Substitutions in a nanobody designed against a DUF3368 domain protein

The target was a DUF3368 domain-containing protein from unclassified Methanosarcinales, possibly one domain of it.

Target sequence: MIIILADTSALISLEIKGLVGLASKFIRFIIPAAVYEELGDIARFEDVHGRSATDLLGLVRSGVITVKSASAMPEHLKNIDTGEAEILSLVASCNCDYIITDDVRALPYMRSVAETKVLTSAFVIRLLYDTGSLSREDALNSVKEIAISRDWYGGVLEIIAYKYFNDES

Starting nanobody (both chains numbered sequentially): EVQLLESGGGLVQPGGSLRLSCAASGRTFSIIIMAWFRQAPGKERELVSEITSRGFTLYADSVKGRFTISRDNSKNTLYLQMNSLKPEDTAVYYCNALAEGPADSTNYWGQGTLVTVSS

Co-folded model of the target and the binder:
């Protein structure tokens, strides 16, 4: 079982295509309480992100996603989002294999300070393809639909996502 | 383990009020989220309201403005103040606690308390 510490941005991306439940066969997702609260705020809206957040809250309730309490916040973490800062605070107390985030503002900083490898939601999509849970076509369609919904056009997240599949086309 | 005991259910007329209580005992320090769910006959259990240990609250649209969730951390007690009750609020109300374990989060449930709003 792969253990992944995830933020709000990455989970919303994955759940646009309903992938978190599917990935839970191989992945234990962990979030801090701040990420759970952010999902609750997003769930108030009646758009695709709000519906994804509602589904994710249900996955927490069903035990698919694990919530853990974050420790006191170190001073050097105060210049990024609270949810992502709580993720970095949890790293010391969890035996996580990976961290995932789709927040391009936080990604370089998290990579510079975390001992655990920091990846994007695209890693989970590639893993679903590698394990046979998604066909190559379905994985690429998922990347495309997420990129449209999250407005990744021409940005680093779209580039990273398609690189996972470039060598196989 | 966490044990949850609800009280405060009963029969009330439309427009009336009730206050539900849920006493938590056991490993209460591990509780991250407490919630009220309800289940009407023939329907699936639904979230009514929740409150985190940090005080963040969330309400179902059907109860916003009428119901208020609160907790008293010194007594490990969760409350649901239900005002302007309607016949559609008739259900068994369940207390829920989501607690942090060593590997996973665990849901604990109370036995439920019946709320009947007579039409």
């Amino acid at each position: 079982m792969i253990i992944i510490l995830a933020d709000t941005s990455a989970l919303i991306s994955l759940e646009i295509k309903g992938l978190v439940g599917l990935a839970s066969k191989f992945i234990r997702f962990i979030i801090p309480a701040a990420v759970y609260e952010e999902l609750g705020d997003i769930a108030r809206f009646e758009d695709v992100h709000g519906r994804s957040a509602t589904d994710l809250l249900g996955l927490v309730r069903s035990g698919v996603i694990t919530v853990k309490s974050a420790s006191a916040m170190p001073e050097h973490l105060k210049n990024i989002d609270t949810g992502e800062a709580e993720i970095l605070s949890l790293v010391a107390s969890c035996n996580c294999d990976y961290i995932i985030t789709d927040d391009v503002r936080a990604l370089p900083y998290m990579r510079s300070v975390a001992e655990t490898k920091v990846l994007t939601s695209a890693f989970v999509i590639r893993l679903l393809y590698d394990t046979g849970s998604l066909s190559r076509e379905d994985a690429l369609n998922s990347v495309k639909e997420i990129a449209i919904s999250r407005d990744w056009y021409g940005g680093v997240l779209e580039i990273i996502a398609y690189k996972y599949f470039n060598d196989e086309s | 383990e966490v044990q949850l005991l609800e009280s405060g259910g009963g029969l009330v007329q439309p427009g009336g009020s009730l206050r539900l209580s849920c006493a938590a005992s056991g490993r209460t320090f591990s509780i991250i989220i407490m919630a009220w769910f309800r289940q009407a006959p023939g329907k699936e259990r639904e979230l009514v309201s929740e409150i985190t240990s940090r005080g963040f609250t969330l309400y179902a649209d059907s109860v916003k403005g009428r119901f208020t969730i609160s907790r008293d951390n010194s007594k490990n007690t969760l409350y649901l103040q239900m005002n302007s009750l309607k016949p559609e609020d008739t259900a068994v109300y369940y207390c829920n606690a989501l607690a942090e374990g060593p590997a996973d989060s665990t849901n604990y449930w109370g036995q439920g308390t019946l709320v009947t709003v007579s039409s």

All structures and effects were computed, not measured, with each effect drawn from a comparison of predicted interfaces.

The first step was A35V in the nanobody's CDR1, where alanine had grazed target R61. Predicted affinity was lower than for the starting design, which remained the parent sequence. The variant could not be placed reliably on the target, perhaps because the site had little room beyond a methyl group.

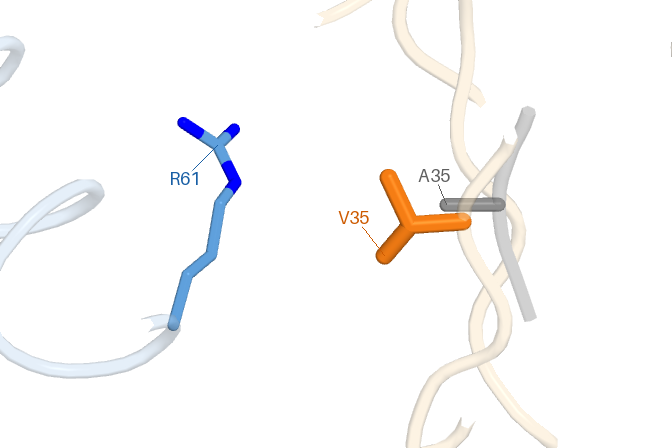
A35V beside target R61, with the old side chain in gray, the new one in orange and target residues in blue. Dashes in these pictures mark polar contacts in a single prediction; only those that persist from model to model count as bonds in the text.

Step 2 combined I32L in CDR1 with T57L in CDR2. The isoleucine had rested against V67 on a target strand, and the threonine had only brushed target R44. Predicted affinity increased, and this variant became the parent sequence. L32 kept the V67 contact and the nanobody's L98 joined it, while the new L57 made no consistent target contact. Better hydrophobic packing around V67 was a plausible cause, but neither substitution could be credited alone.

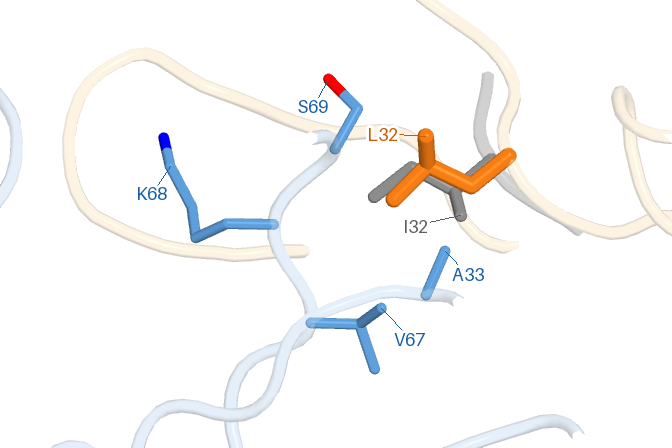
I32L with target A33, V67, K68 and S69.

Step 3, R54G, removed a CDR2 arginine that had formed salt bridges with the target's helical residues E37 and E86. The variant was predicted to bind much more weakly and was dropped. No dependable binding mode emerged. Glycine offers no charge to these carboxylates and loosens the backbone, either of which could have mattered.

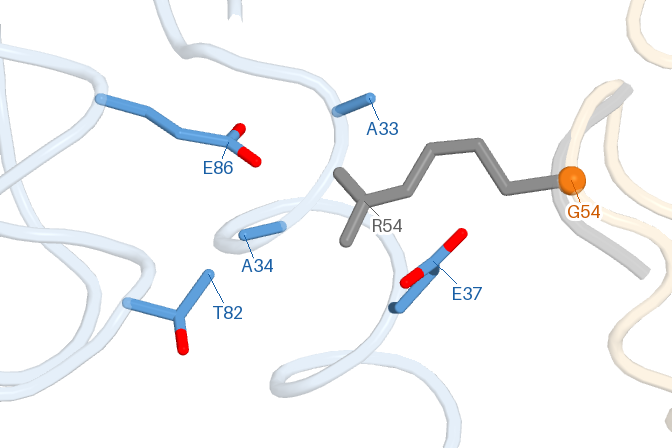
R54G laid onto the parent pose, with target A33, A34, E37, T82 and E86.

Step 4 paired E50I and T52E in CDR2. E50 had packed against and hydrogen-bonded to target Y36 while forming a salt bridge with R61, and T52 had hydrogen-bonded to target E37. Predicted affinity decreased sharply, and both were discarded. The modelled complex was uncertain. Isoleucine could not replace the polar bonds of E50, and glutamate at 52 would bring like charge toward E37, but their shares of the loss were not separable.

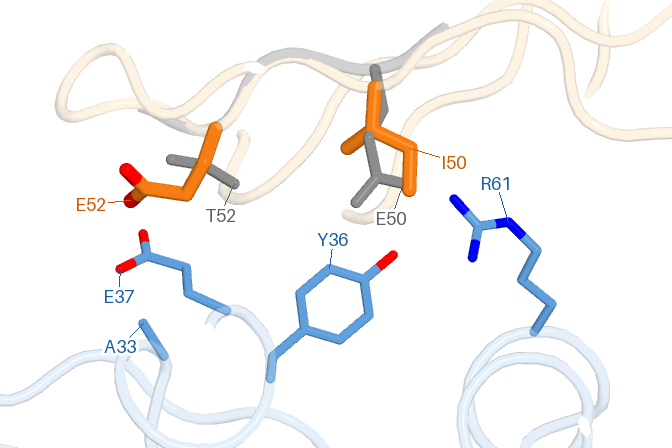
E50I and T52E laid onto the parent pose, with target A33, Y36, E37 and R61.

In step 5, T52I and R54K altered the threonine bonded to target E37 and the arginine bridging E37 and E86. Predicted affinity was far lower, so the parent stayed. The variant had no reliable placement. Isoleucine lacks the hydroxyl, and lysine, although positive, is less able than arginine to engage two carboxylates, so either could have been responsible.

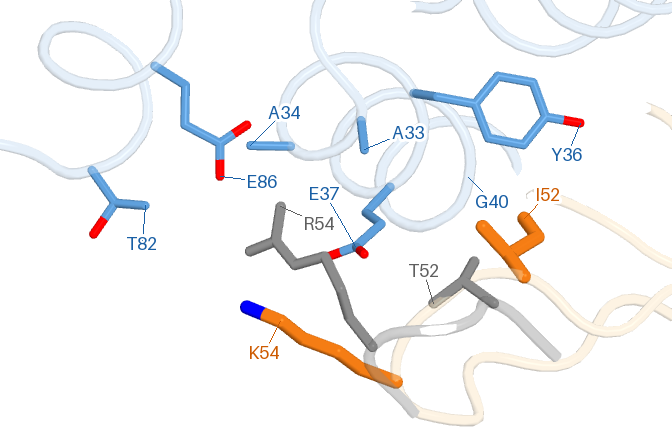
T52I and R54K with target A33, A34, Y36, E37, G40, T82 and E86.

Step 6 introduced I33Y and A35Q in CDR1, where I33 had lain against target Y36 and A35 had just reached R61. This pair was predicted to bind far more weakly and was not kept. Its position on the target was unresolved. Both side chains grew, which suggested crowding against the target's helices.

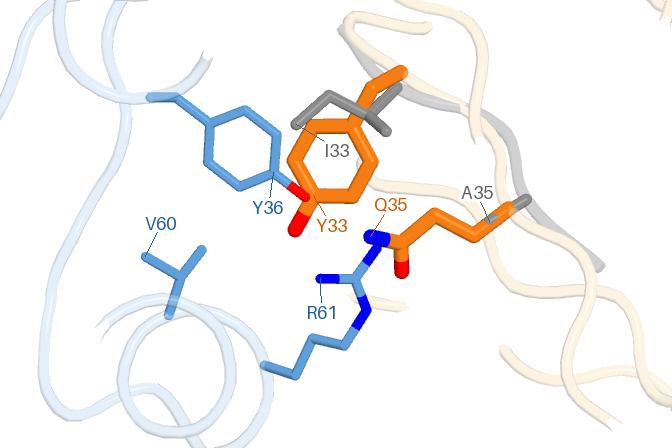
I33Y and A35Q laid onto the parent pose, with target Y36, V60 and R61.

Step 7 made I33Y alone, again replacing the isoleucine against target Y36. Predicted affinity decreased steeply, and I33 was retained. With no trustworthy complex here either, the tyrosine was sufficient for a loss like that in step 6, leaving the effect of A35Q unknown. The space beside Y36 probably suited a compact aliphatic group better than a ring.

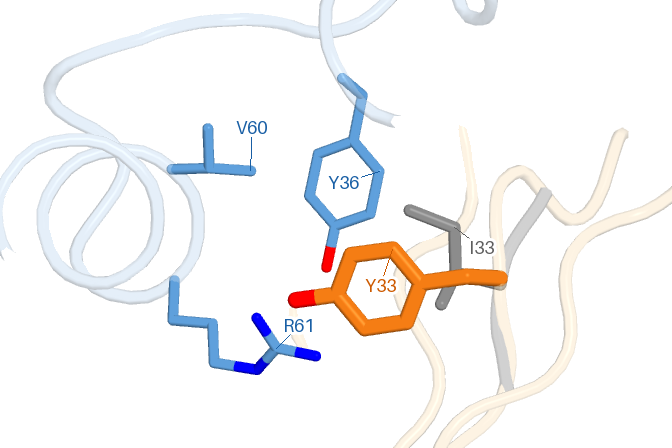
I33Y laid onto the parent pose, with target Y36, V60 and R61.

Step 8, N96Q, lengthened a CDR3 residue that lightly touched target R61 in the parent and had hydrogen-bonded to it in the starting design. The result was a much lower predicted affinity, and asparagine stayed. The variant gave no credible binding mode. So light a contact did not explain the loss, though an extra methylene may have been hard to fit beside R61.

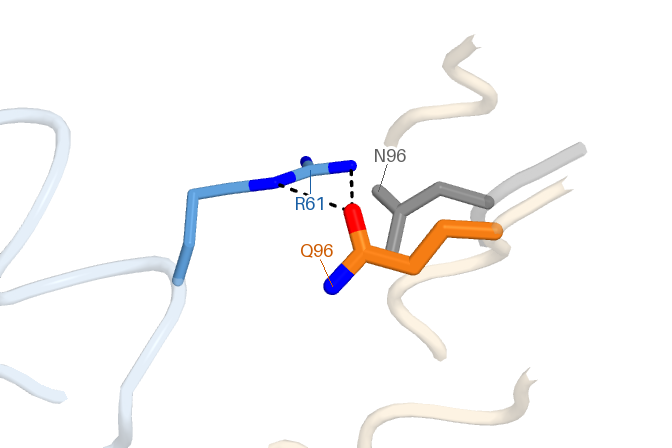
N96Q beside target R61.

Step 9 joined L32R in CDR1 to A103E in CDR3. L32 had packed against target V67, and A103 had skimmed target R28, T66 and K68. Predicted affinity decreased greatly, and neither was carried forward. The docking was uncertain. Arginine seemed a poor partner for a valine, but the glutamate could also have contributed, despite the basic residues nearby.

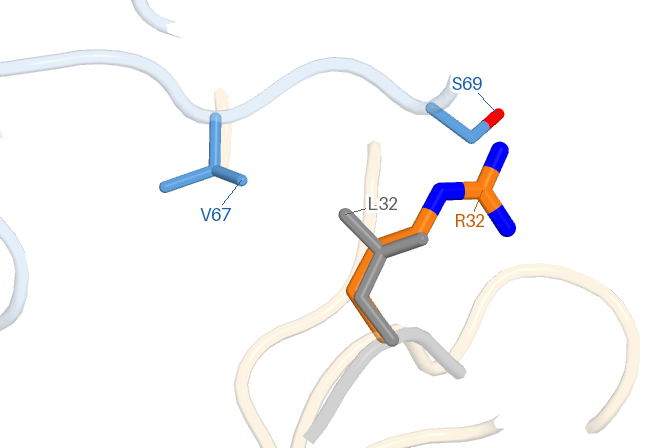
L32R laid onto the parent pose, with target V67 and S69.

Step 10 was S105N in CDR3, where serine had hydrogen-bonded to the backbone of target V67. The variant was predicted to bind much more tightly and became the parent sequence. Asparagine kept that bond and also packed against target T66 and V67. Elsewhere, the nanobody's T52 came to rest on target Y36, while L98 lost its V67 contact and G101 its backbone hydrogen bond to target K68. The larger amide probably fitted the strand more closely without giving up the polar anchor.

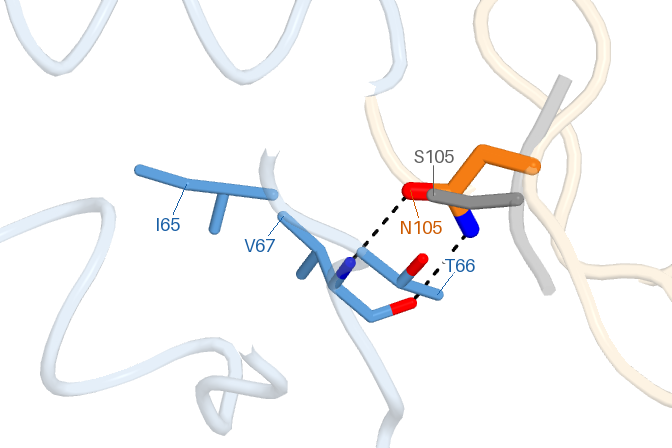
S105N with target I65, T66 and V67.

Step 11, N107Q, extended a CDR3 asparagine that had hydrogen-bonded to the backbone of target R61. Predicted affinity was higher, and the substitution entered the parent sequence. Glutamine preserved the backbone bond and added one to the R61 side chain. The extra reach likely let one amide engage both parts of that residue.

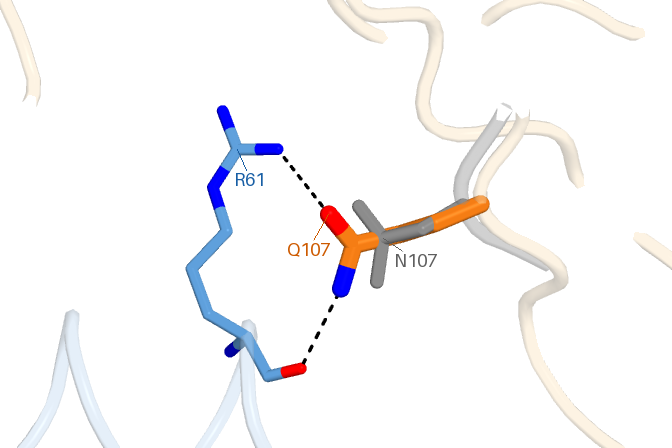
N107Q beside target R61.

In step 12, E50Y replaced the CDR2 glutamate that contacted both target Y36 and R61. Predicted affinity was far lower, and E50 was kept. The complex could not be modelled with confidence. Tyrosine, like the earlier isoleucine, could not form the salt bridge to R61, which suggested that the carboxylate mattered, although the ring may also have been too bulky.

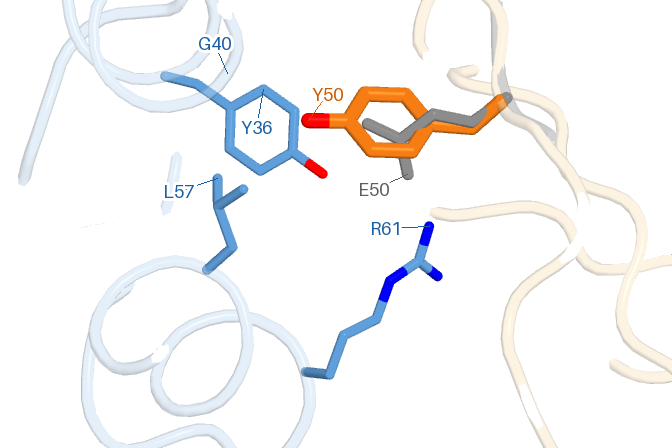
E50Y laid onto the parent pose, with target Y36, G40, L57 and R61.

Step 13, E100S, shortened a CDR3 residue that had lain along target K68 and hydrogen-bonded to the backbone and side chain of loop residue S69. This variant was predicted to bind much more weakly and was set aside. No settled placement was found. Serine was probably too short to span these contacts, and it removed a negative charge near the lysine.

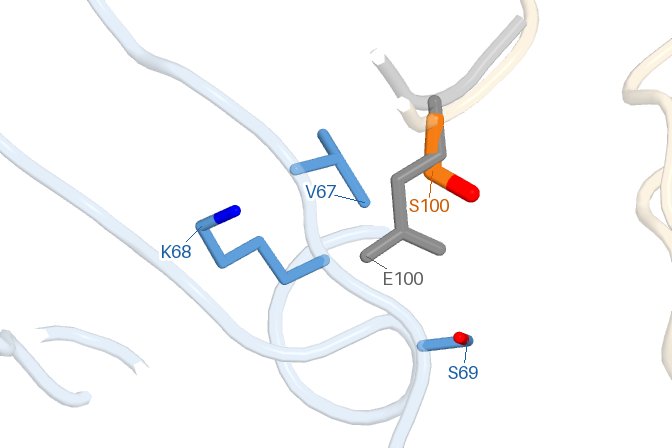
E100S laid onto the parent pose, with target V67, K68 and S69.

Step 14 was T52D, at the CDR2 threonine that now packed against target Y36 as well as bonding to E37. Predicted affinity decreased markedly, leaving the parent unchanged. The binding mode was again uncertain. Aspartate may have repelled E37. More generally, every variant at this position had lost the small hydroxyl-bearing side chain, though only this one tested the site alone.

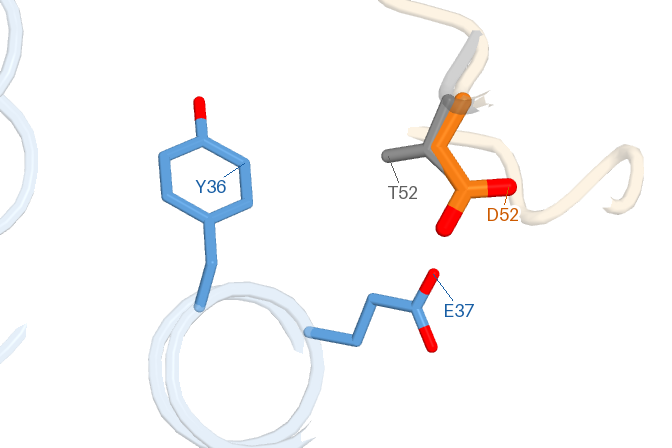
T52D laid onto the parent pose, with target Y36 and E37.

Step 15, L32S, changed the CDR1 leucine that by then lay against target V67 and S69. Predicted affinity was lower, and leucine was retained. Serine only grazed S69, although the nanobody's E100 gained packing there. Loss of the hydrophobic contact with V67 was the likely cost.

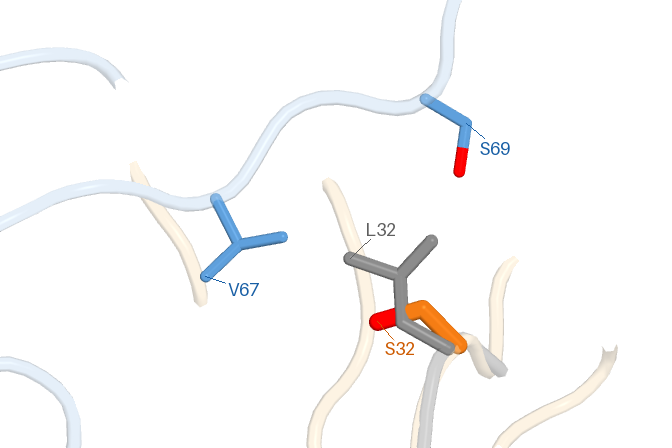
L32S with target V67 and S69.

Step 16, D104G, removed a CDR3 aspartate that had formed a salt bridge with R28 on a target strand. Predicted affinity was essentially unchanged, and the parent was kept. Glycine made only glancing contact with target R28 and T66. The salt bridge apparently added little, perhaps because water competed for both charges.

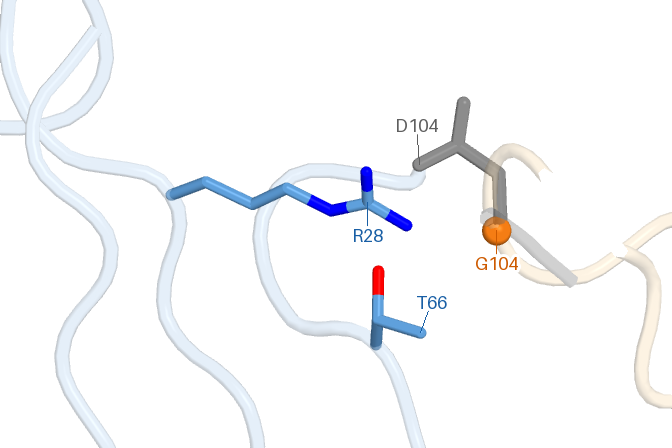
D104G with target R28 and T66.

Step 17, L32W, put tryptophan in place of the leucine against target V67 and S69. The variant was predicted to bind far more weakly and was discarded. Tryptophan packed against target Y36 and V67, and the nanobody's E100 against S69, but T52 lost its contact with Y36 and Q107 its hydrogen bond to the R61 side chain. The large ring probably shifted the interface. Together with the serine result, this pointed to a medium-sized hydrophobic residue at 32.

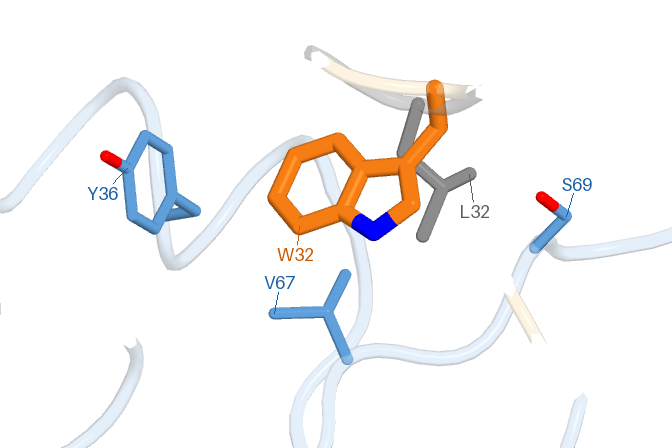
L32W with target Y36, V67 and S69.

The best design came from step 11 and carried I32L, T57L, S105N and N107Q. Its predicted affinity was much higher than that of the starting nanobody, and its interface was modelled with confidence.

Final sequence: EVQLLESGGGLVQPGGSLRLSCAASGRTFSILIMAWFRQAPGKERELVSEITSRGFLLYADSVKGRFTISRDNSKNTLYLQMNSLKPEDTAVYYCNALAEGPADNTQYWGQGTLVTVSS

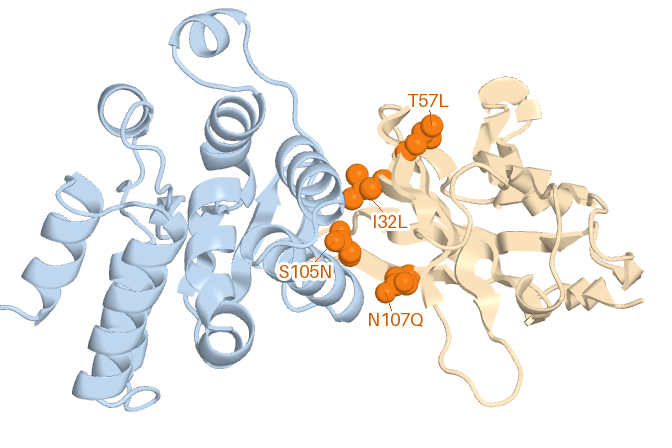
The final complex, with the target in pale blue, the nanobody in pale orange and the side chains that differ from the start as orange spheres.

On the target's helices, the predictions favored nanobody R54 between the acidic E37 and E86, a small hydroxyl at 52 beside E37, and a carboxylate at 50 for Y36 and R61. They also favored isoleucine at 33 against Y36 and, around R61, alanine at 35, a short amide at 96 and a longer one at 107. Nanobody F37, F56 and L58 packed against these helices too, but were never varied.

Along the target's strand and loop from T66 to S69, the predictions favored a medium aliphatic residue at nanobody position 32, glutamate at 100, and asparagine at 105 to combine packing with a backbone hydrogen bond. The salt bridge from 104 to target R28 appeared dispensable. The changes to avoid were added bulk at 32, 33, 35 or 96, shrinking 32 or 100 to serine, an acid at 52, and loss of the charge at 50 or 54.